A tryptophan on a loop of the target offers a binder the broad face of its indole ring, alongside a hairpin of strands and neighbouring helices. The target is a glutaredoxin domain-containing protein from commelinid plants, and the binder is a nanobody.

Target sequence: MARLLSNIVLKSLTGSSCSSTSMPTNKSSGISLQDIVRRDVKENPVFIYMKGLPDAPRCGFSALAVKVMQQYSVPIRARDILGDPKLKESVKAFTNWPTFPQIFIKGEFVGGSDIILSMHQKGELKNLLTDITRDDNQGGA

Starting nanobody: QVQLQESGGGLVQAGGSLRLSCAASGNSYSFFLMGWYRQAPGKEREFVAAIDILGSTNYADSVKGRFTISRDNAKNTVYLQMNSLKPEDTAVYYCASGTGSYWGQGTQVTVSS

Folding the sequences together gives this model.
């Protein structure tokens, strides 16, 4: 059960006050939410499940993850799990990890905002992203 | 070419302890999230514990307070300390990377009553 309905998340980049909201019904037309999550992470070099969207994050941890990833010239795709409790639970079941944001790079769950920030500060994130290219004519240049 | 190799399973009396190890080799970004799962005869594989590369953990409710997952990043090794073991903990324990992209061969844990 959702512990508390929170219209809006909340408040700052601290993230500790980020609450879950609930309630949309996802229809299924033969494709499970698990299959959607598998496709999301397999087909997109960077995929983020977050509270809000990159242009309007709704939680400090989600905002931090986006700000860090936006330092790199790579395509970022995201889904907002606020207001979509079936998606939220499907992602949590997919990773067995309870918190958001959940960041996937090259099909693998890397972690949340604390991990991405740490990798950024150590230069490891740049190295991980080096082989992800924007669309350009040179491919691997 | 990711490889996971478990060790440390065995037979133990109820109330006893075992420590499982999982040595990982291969692509380093596949080891950001590591976990343990288990499968008892006739049951589906179930989540036991996970640990991220910074040491944050998540546990199944059935093992909280009794099991501790830890890691040594210099050795690329993940551990599961299992204390206060119960017969219900009898299962094959599997190490897994990521969301189950790679699995070890499993190690048998048998808890006698």
């Amino acid at each position: 059960m959702a512990r508390l309905l929170s219209n809006i998340v909340l408040k700052s980049l601290t993230g500790s006050s980020c609450s879950s909201t609930s309630m949309p019904t996802n229809k299924s037309s033969g494709i499970s939410l698990q299959d959607i999550v598998r496709r999301d992470v397999k087909e997109n070099p960077v995929f983020i499940y977050m509270k809000g969207l990159p242009d309007a994050p709704r939680c400090g941890f989600s905002a931090l993850a986006v700000k860090v990833m936006q330092q790199y010239s790579v395509p970022i795709r995201a889904r907002d799990i606020l207001g979509d409790p079936k998606l939220k639970e499907s992602v949590k079941a997919f990773t067995n990890w309870p918190t958001f944001p959940q960041i996937f790079i090259k099909g693998e769950f890397v972690g949340g905002s604390d991990i991405i920030l740490s990798m950024h500060q150590k230069g490891e994130l740049k190295n991980l992203l080096t082989d992800i290219t924007r669309d350009d004519n040179q491919g691997g240049a | 070419q990711v490889q996971l190799q478990e060790s440390g399973g065995g037979l133990v009396q109820a109330g006893g302890s075992l420590r499982l190890s999982c040595a990982a080799s291969g692509n380093s970004y596949s080891f950001f999230l590591m976990g343990w799962y288990r499968q008892a005869p006739g049951k589906e594989r179930e989540f036991v514990a996970a640990i991220d590369i910074l040491g944050s953990t998540n546990y199944a409710d059935s093992v909280k307070g009794r099991f501790t997952i830890s890691r040594d990043n210099a050795k690329n090794t993940v551990y599961l300390q299992m204390n206060s073991l119960k017969p219900e903990d009898t299962a094959v324990y599997y190490c897994a990377s990521g969301t189950g992209s790679y699995w070890g061969q499993g190690t048998q844990v048998t808890v006698s009553s």

Every structure and outcome here is computed, and none is measured. Numbering runs sequentially along each chain, with no antibody scheme.

At the start, the binder's CDR2 gathers around that tryptophan, Trp97, and the target's Ile115, while CDR1 and CDR3 reach the strands near the target's Glu108. Each round changes the best nanobody so far, called the reference, and the residues it touches are always the target's.

We begin with F32Y in CDR1, where the binder's Phe32 rests against Val110, Ile115 and Met119. Does it reduce predicted binding? No, binding holds, and the starting design remains the reference. Tyrosine keeps all three contacts and adds a hydrogen bond to Glu124. That bond may be worth little more than those the hydroxyl could make with water.

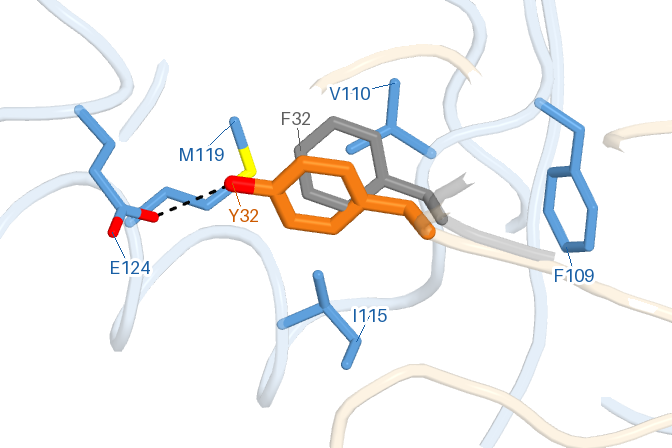
F32Y, with the old side chain in gray, the new one in orange, and the target's Phe109, Val110, Ile115, Met119 and Glu124 in blue. Here and below, any dashes link polar atoms that lie close in one sampled model; the text counts only contacts that most of the models share.

In CDR3, the binder's Gly100 makes no lasting contact. Does the G100Q variant hold onto the target as well in the model? Yes, and even better, so it becomes the reference. Glutamine hydrogen-bonds to the backbone of Phe94, plausibly anchoring the loop. Nearby, the binder's Thr99 trades Thr95 for Phe104 and Glu108, its Leu33 picks up Thr95, and its Ser101 loses a hydrogen bond to Glu108.

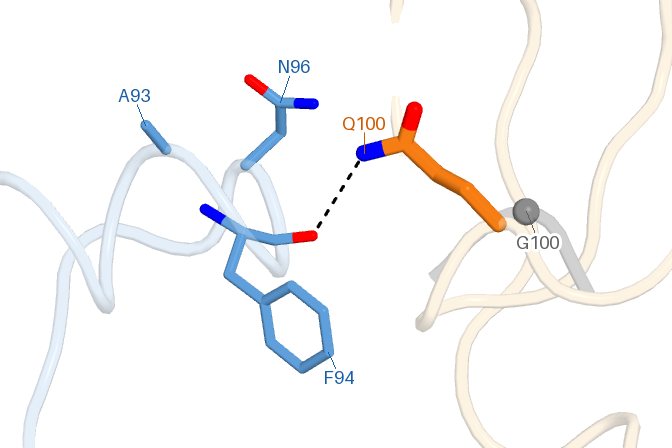
G100Q beside the target's Ala93, Phe94 and Asn96.

The binder's Ser30 lies against Glu108, which its Tyr102 only grazes. With S30D and Y102R together, would you expect a stronger or weaker binder? Weaker, by prediction. Aspartate puts a negative charge beside Glu108, while arginine stays too peripheral to form a salt bridge. Repulsion is a reasonable suspect, though neither change is tested alone.

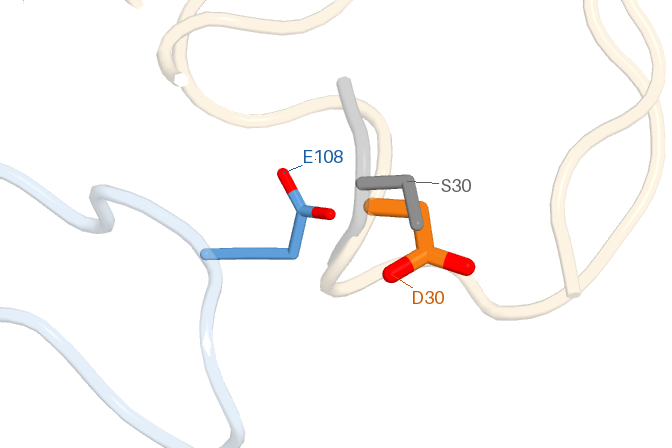
S30D beside the target's Glu108.

D52E lengthens the binder's Asp52, which sits in CDR2 against Trp97 and Ile115. Is predicted binding better, worse or the same? Worse. Glutamate keeps Trp97 but loses Ile115, and its charge lies near Asp114. The extra methylene probably fits this spot poorly.

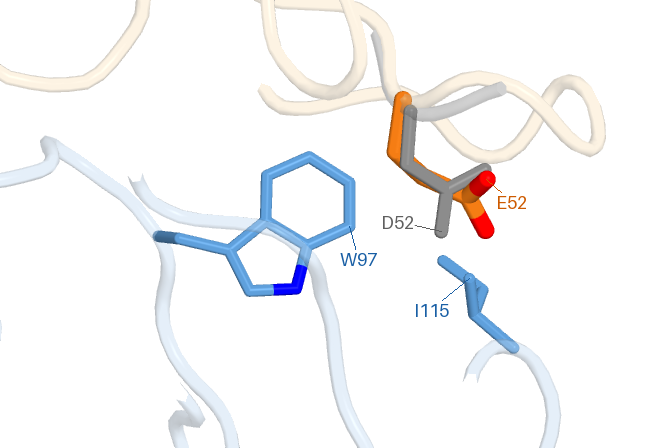
D52E with the target's Trp97 and Ile115.

The binder's Asn58 hydrogen-bonds to the backbone of Asn96 and leans on Trp97 and Pro98. How does N58I compare with the reference in predicted affinity? It falls far short. Isoleucine still touches both rings but cannot make the hydrogen bond, which suggests that the amide does a job that hydrophobic contact cannot replace.

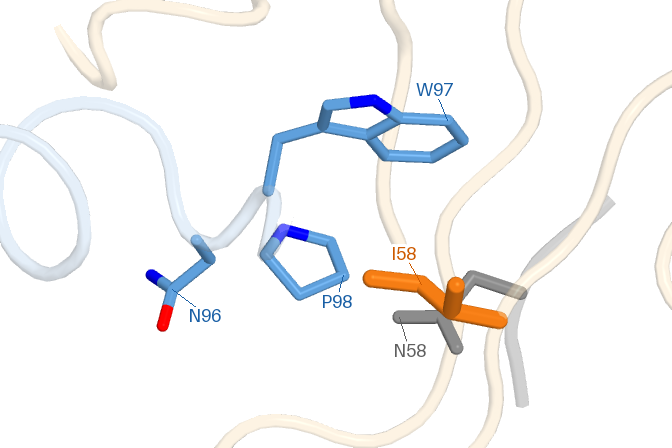
N58I with the target's Asn96, Trp97 and Pro98.

Y29H comes paired with I51L. The binder's Tyr29 spreads across Lys106, Glu108 and Leu128, while its Ile51 just brushes Trp97. Does the pair raise computed binding? It doesn't; it lowers it. Histidine gives up Lys106, leucine remains marginal, and the binder's Leu33 slips off Thr95. The smaller ring may cover its patch less well, but the two changes cannot be separated.

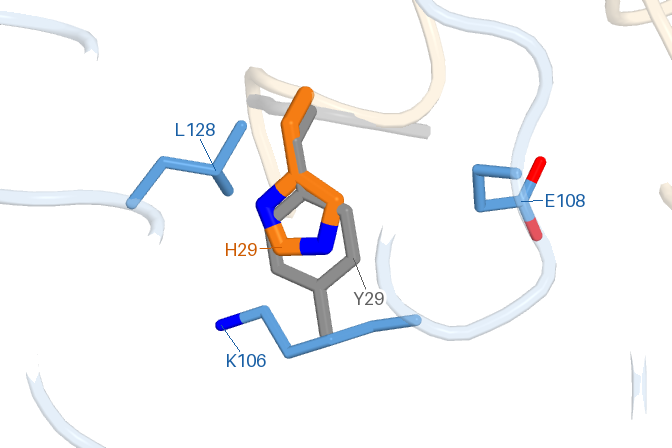
Y29H with the target's Lys106, Glu108 and Leu128.

L33V shortens the binder's Leu33, a CDR1 residue touching Thr95, Trp97 and Phe109. Does this reduce predicted binding? No, it increases it, and the reference now carries L33V with G100Q. Valine retains only Phe109, so the contacts do not explain the gain. Perhaps the shorter side chain lets the surfaces settle together with less strain.

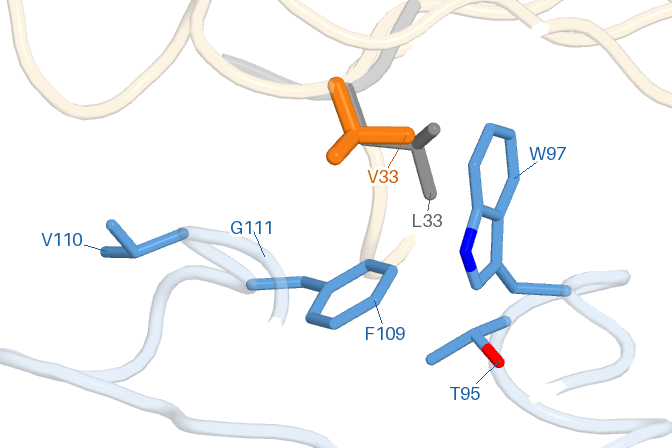
L33V among the target's Thr95, Trp97, Phe109, Val110 and Gly111.

Return to the binder's Asp52, against Trp97 and Ile115. Is the D52N variant expected to hold on as well? Yes, just as well, and the reference keeps aspartate. Asparagine has nearly the same shape and preserves both contacts. Since removing the charge makes no clear difference while lengthening the side chain hurts, fit seems to matter more than charge.

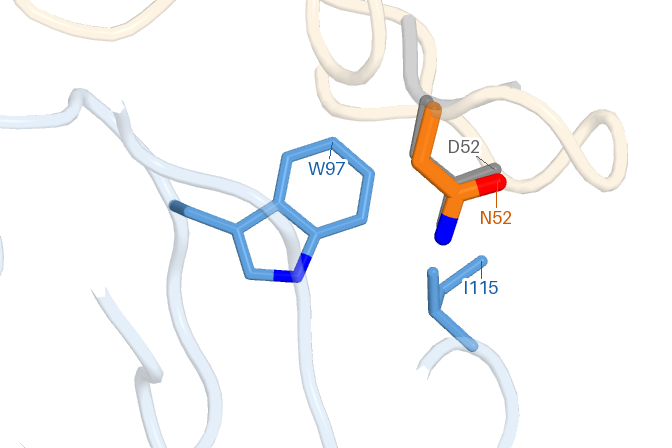
D52N with the target's Trp97 and Ile115.

I51V trims the binder's Ile51, at the very fringe of Trp97. Would you call the modelled result stronger or weaker? Neither; it is comparable, and isoleucine stays. Valine is equally remote, so there is probably little contact to alter. Elsewhere, the binder's Thr99 loses a hydrogen bond to Glu108 without evident cost.

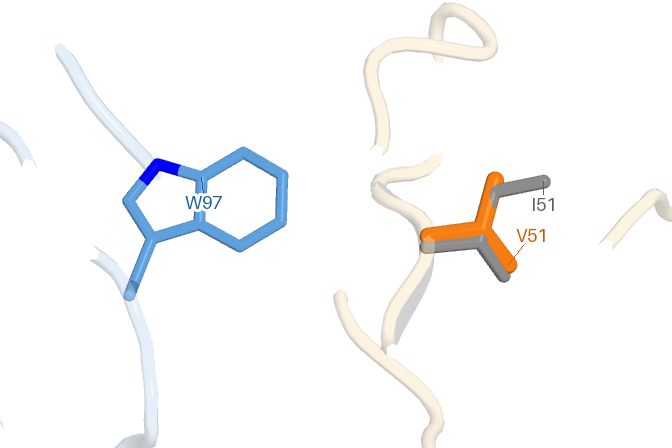
I51V near the target's Trp97.

Y29R and F32V replace two CDR1 rings, Tyr29 on Lys106, Glu108 and Leu128, and Phe32 on Val110, Ile115 and Met119. Is the variant predicted to be better, worse or the same? Worse. Arginine adds contact with Ile105, a hydrogen bond to the Leu128 backbone and a salt bridge with Asp131. Valine loses Met119, and the binder's Ile53 leaves Ile115. Exposed polar links may not repay lost packing, although either change could be responsible.

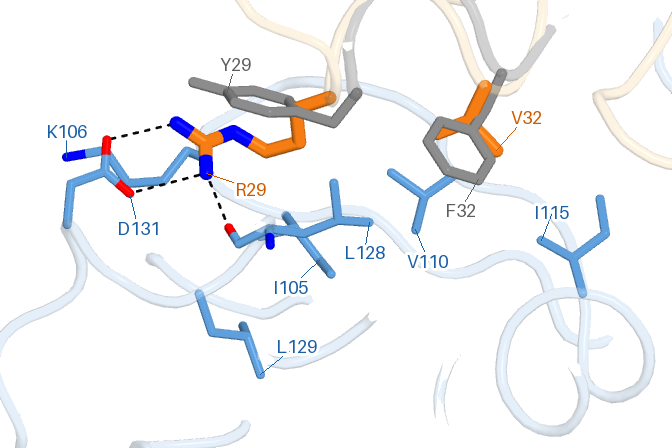
Y29R and F32V with the target's Ile105, Lys106, Val110, Ile115, Leu128 and Asp131.

The binder's Thr99 nestles against Phe94, Phe104, Glu108 and Phe109, and hydrogen-bonds to Glu108. How does T99V compare in computed affinity? It falls short of the reference. Valine, with a methyl in place of the hydroxyl, keeps only Phe94 and Phe104, and CDR1 also sheds contacts with Glu108 and Ile115. The hydrogen bond disappeared harmlessly with I51V, so the wider loss of packing probably contributes.

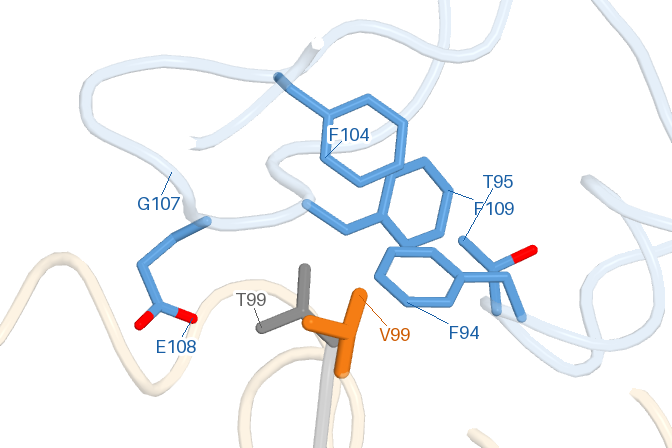
T99V with the target's Phe94, Phe104, Glu108 and Phe109.

T99K puts a positive charge in that same position, among three phenylalanines and Glu108. Does it raise predicted binding? It doesn't; it lowers it sharply. Lysine touches Glu108 without forming a salt bridge, hydrogen-bonds to the Gly107 backbone instead, and loses Phe109. A long, charged side chain is likely costly to accommodate in so aromatic a recess.

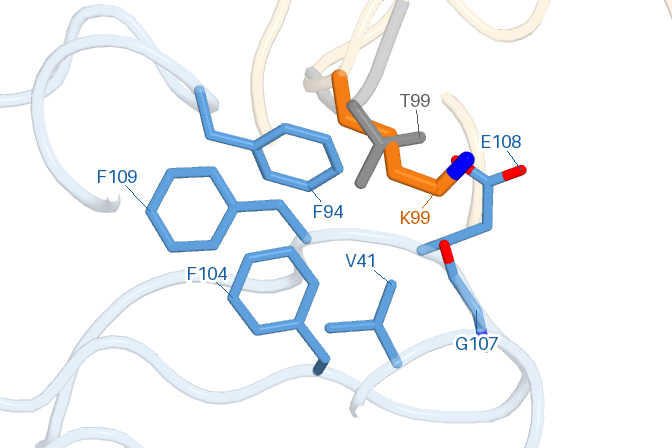
T99K with the target's Phe94, Phe104, Gly107, Glu108 and Phe109.

S30G removes the side chain that the binder's Ser30 rests on Glu108. Does it reduce modelled binding? No, binding holds, and the reference is unchanged. Glycine makes no consistent contact, while the binder's Phe32 exchanges Ile115 for Leu128. Serine apparently contributes little here.

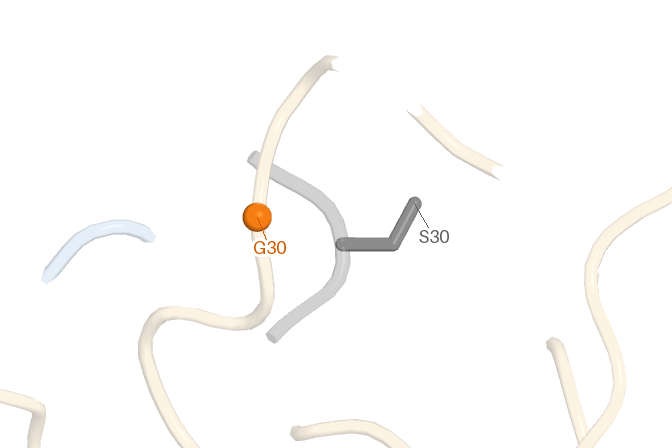
S30G, with the old binder laid onto the new pose and no target residue close enough to draw.

The binder's Leu54 reaches from CDR2 to Asp114 and Ile115 on a helix. Does the L54I variant hold on as well in the prediction? No, it holds on less well. Isoleucine hardly meets either residue. The atoms are the same, but branching nearer the backbone seems to deny them leucine's reach.

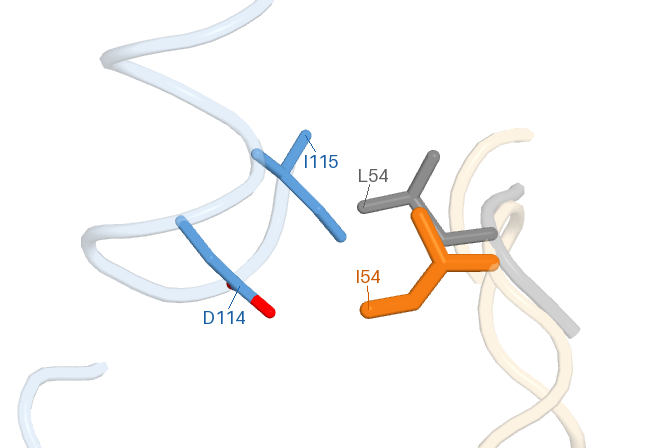
L54I with the target's Asp114 and Ile115.

The binder's Ser101 only skims Lys42 and Glu108. Would S101T give a stronger or weaker predicted binder? Neither, so serine stays. Threonine finds no lasting contact, and the added methyl presumably has nothing to settle against.

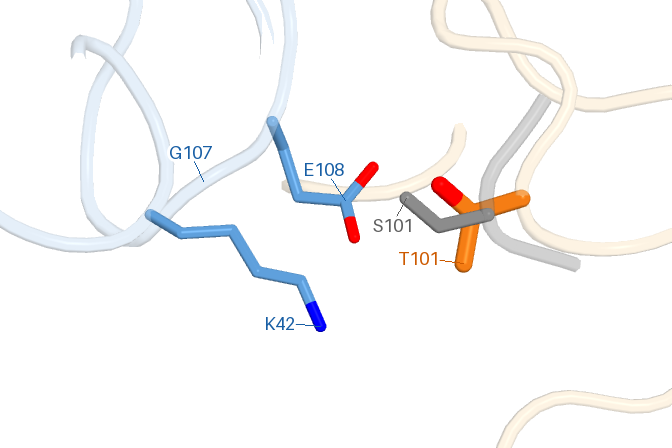
S101T near the target's Lys42, Gly107 and Glu108.

S30H and D52V revisit the binder's Ser30, on Glu108, and Asp52, on Trp97 and Ile115. Is computed binding better, worse or the same? Much worse. Histidine gains a hydrogen bond to Glu108, while valine keeps Trp97 and loses Ile115. That loss echoes D52E and casts suspicion on position 52, though histidine may share the blame.

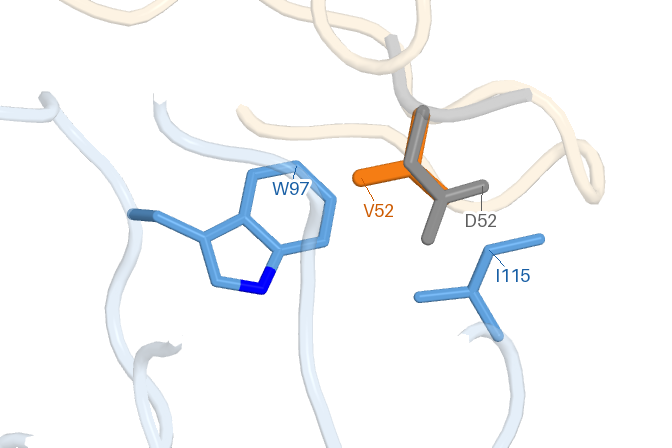
D52V with the target's Trp97 and Ile115.

F32S comes with I53L. The binder's Phe32 covers Val110, Ile115 and Met119, and its Ile53 touches Ile115. How does this variant compare in predicted affinity? It outperforms the reference and takes its place. Serine gives up Ile115 and Met119 but stays on Val110 and hydrogen-bonds to its backbone, while leucine maintains contact with Ile115. Satisfying a strand's backbone may be worth more than the ring, but the gain belongs to the pair.

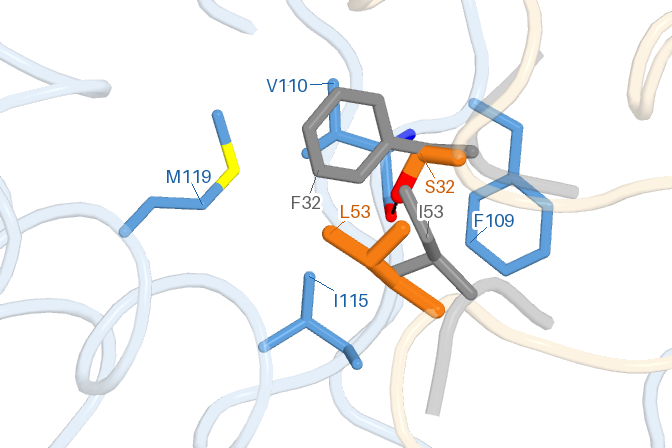
F32S and I53L with the target's Phe109, Val110, Ile115 and Met119.

The best design overall thus carries F32S, L33V, I53L and G100Q. It is predicted to bind far better than the start, with a confidently modelled interface.

Final nanobody: QVQLQESGGGLVQAGGSLRLSCAASGNSYSFSVMGWYRQAPGKEREFVAAIDLLGSTNYADSVKGRFTISRDNAKNTVYLQMNSLKPEDTAVYYCASGTQSYWGQGTQVTVSS

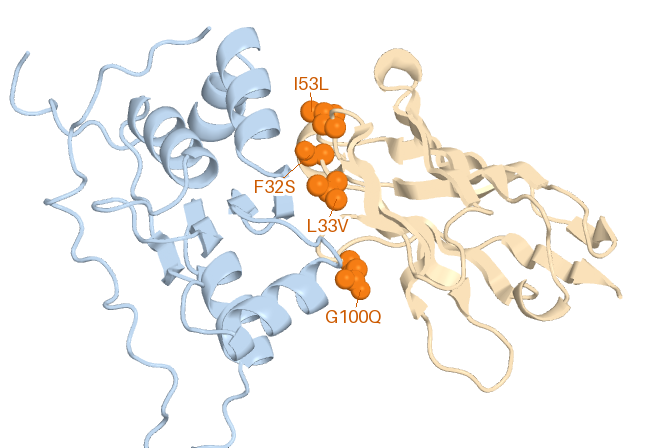
The whole final complex, with the target in pale blue, the binder in pale orange and the side chains that differ from the start as orange spheres.

So what does this target want? The predictions favor hydrogen bonds to its backbone, from the binder's Asn58 to Asn96, from Gln100 to Phe94 and, with less certainty, from Ser32 to Val110. They favor compact side chains near its aromatic rings, with Val33 on Phe109, Thr99 among the phenylalanines and beside Glu108, and aspartate or asparagine at 52 touching both Trp97 and Ile115. Leucine at 54 suits the target's helix, and the best design also has leucine at 53, keeps Tyr29 over Leu128, and meets Asn96 with framework residues Tyr37 and Phe47. Binder positions 30, 51 and 101 tolerate the small single changes tried.

The predictions disfavor isoleucine at 58 or 54, glutamate at 52, and valine or especially lysine at 99. Paired changes also counsel caution about aspartate or histidine at 30, valine at 52 and replacing Tyr29. An extra hydrogen bond or salt bridge is no guarantee of a predicted gain, so ask first whether the side chain fits.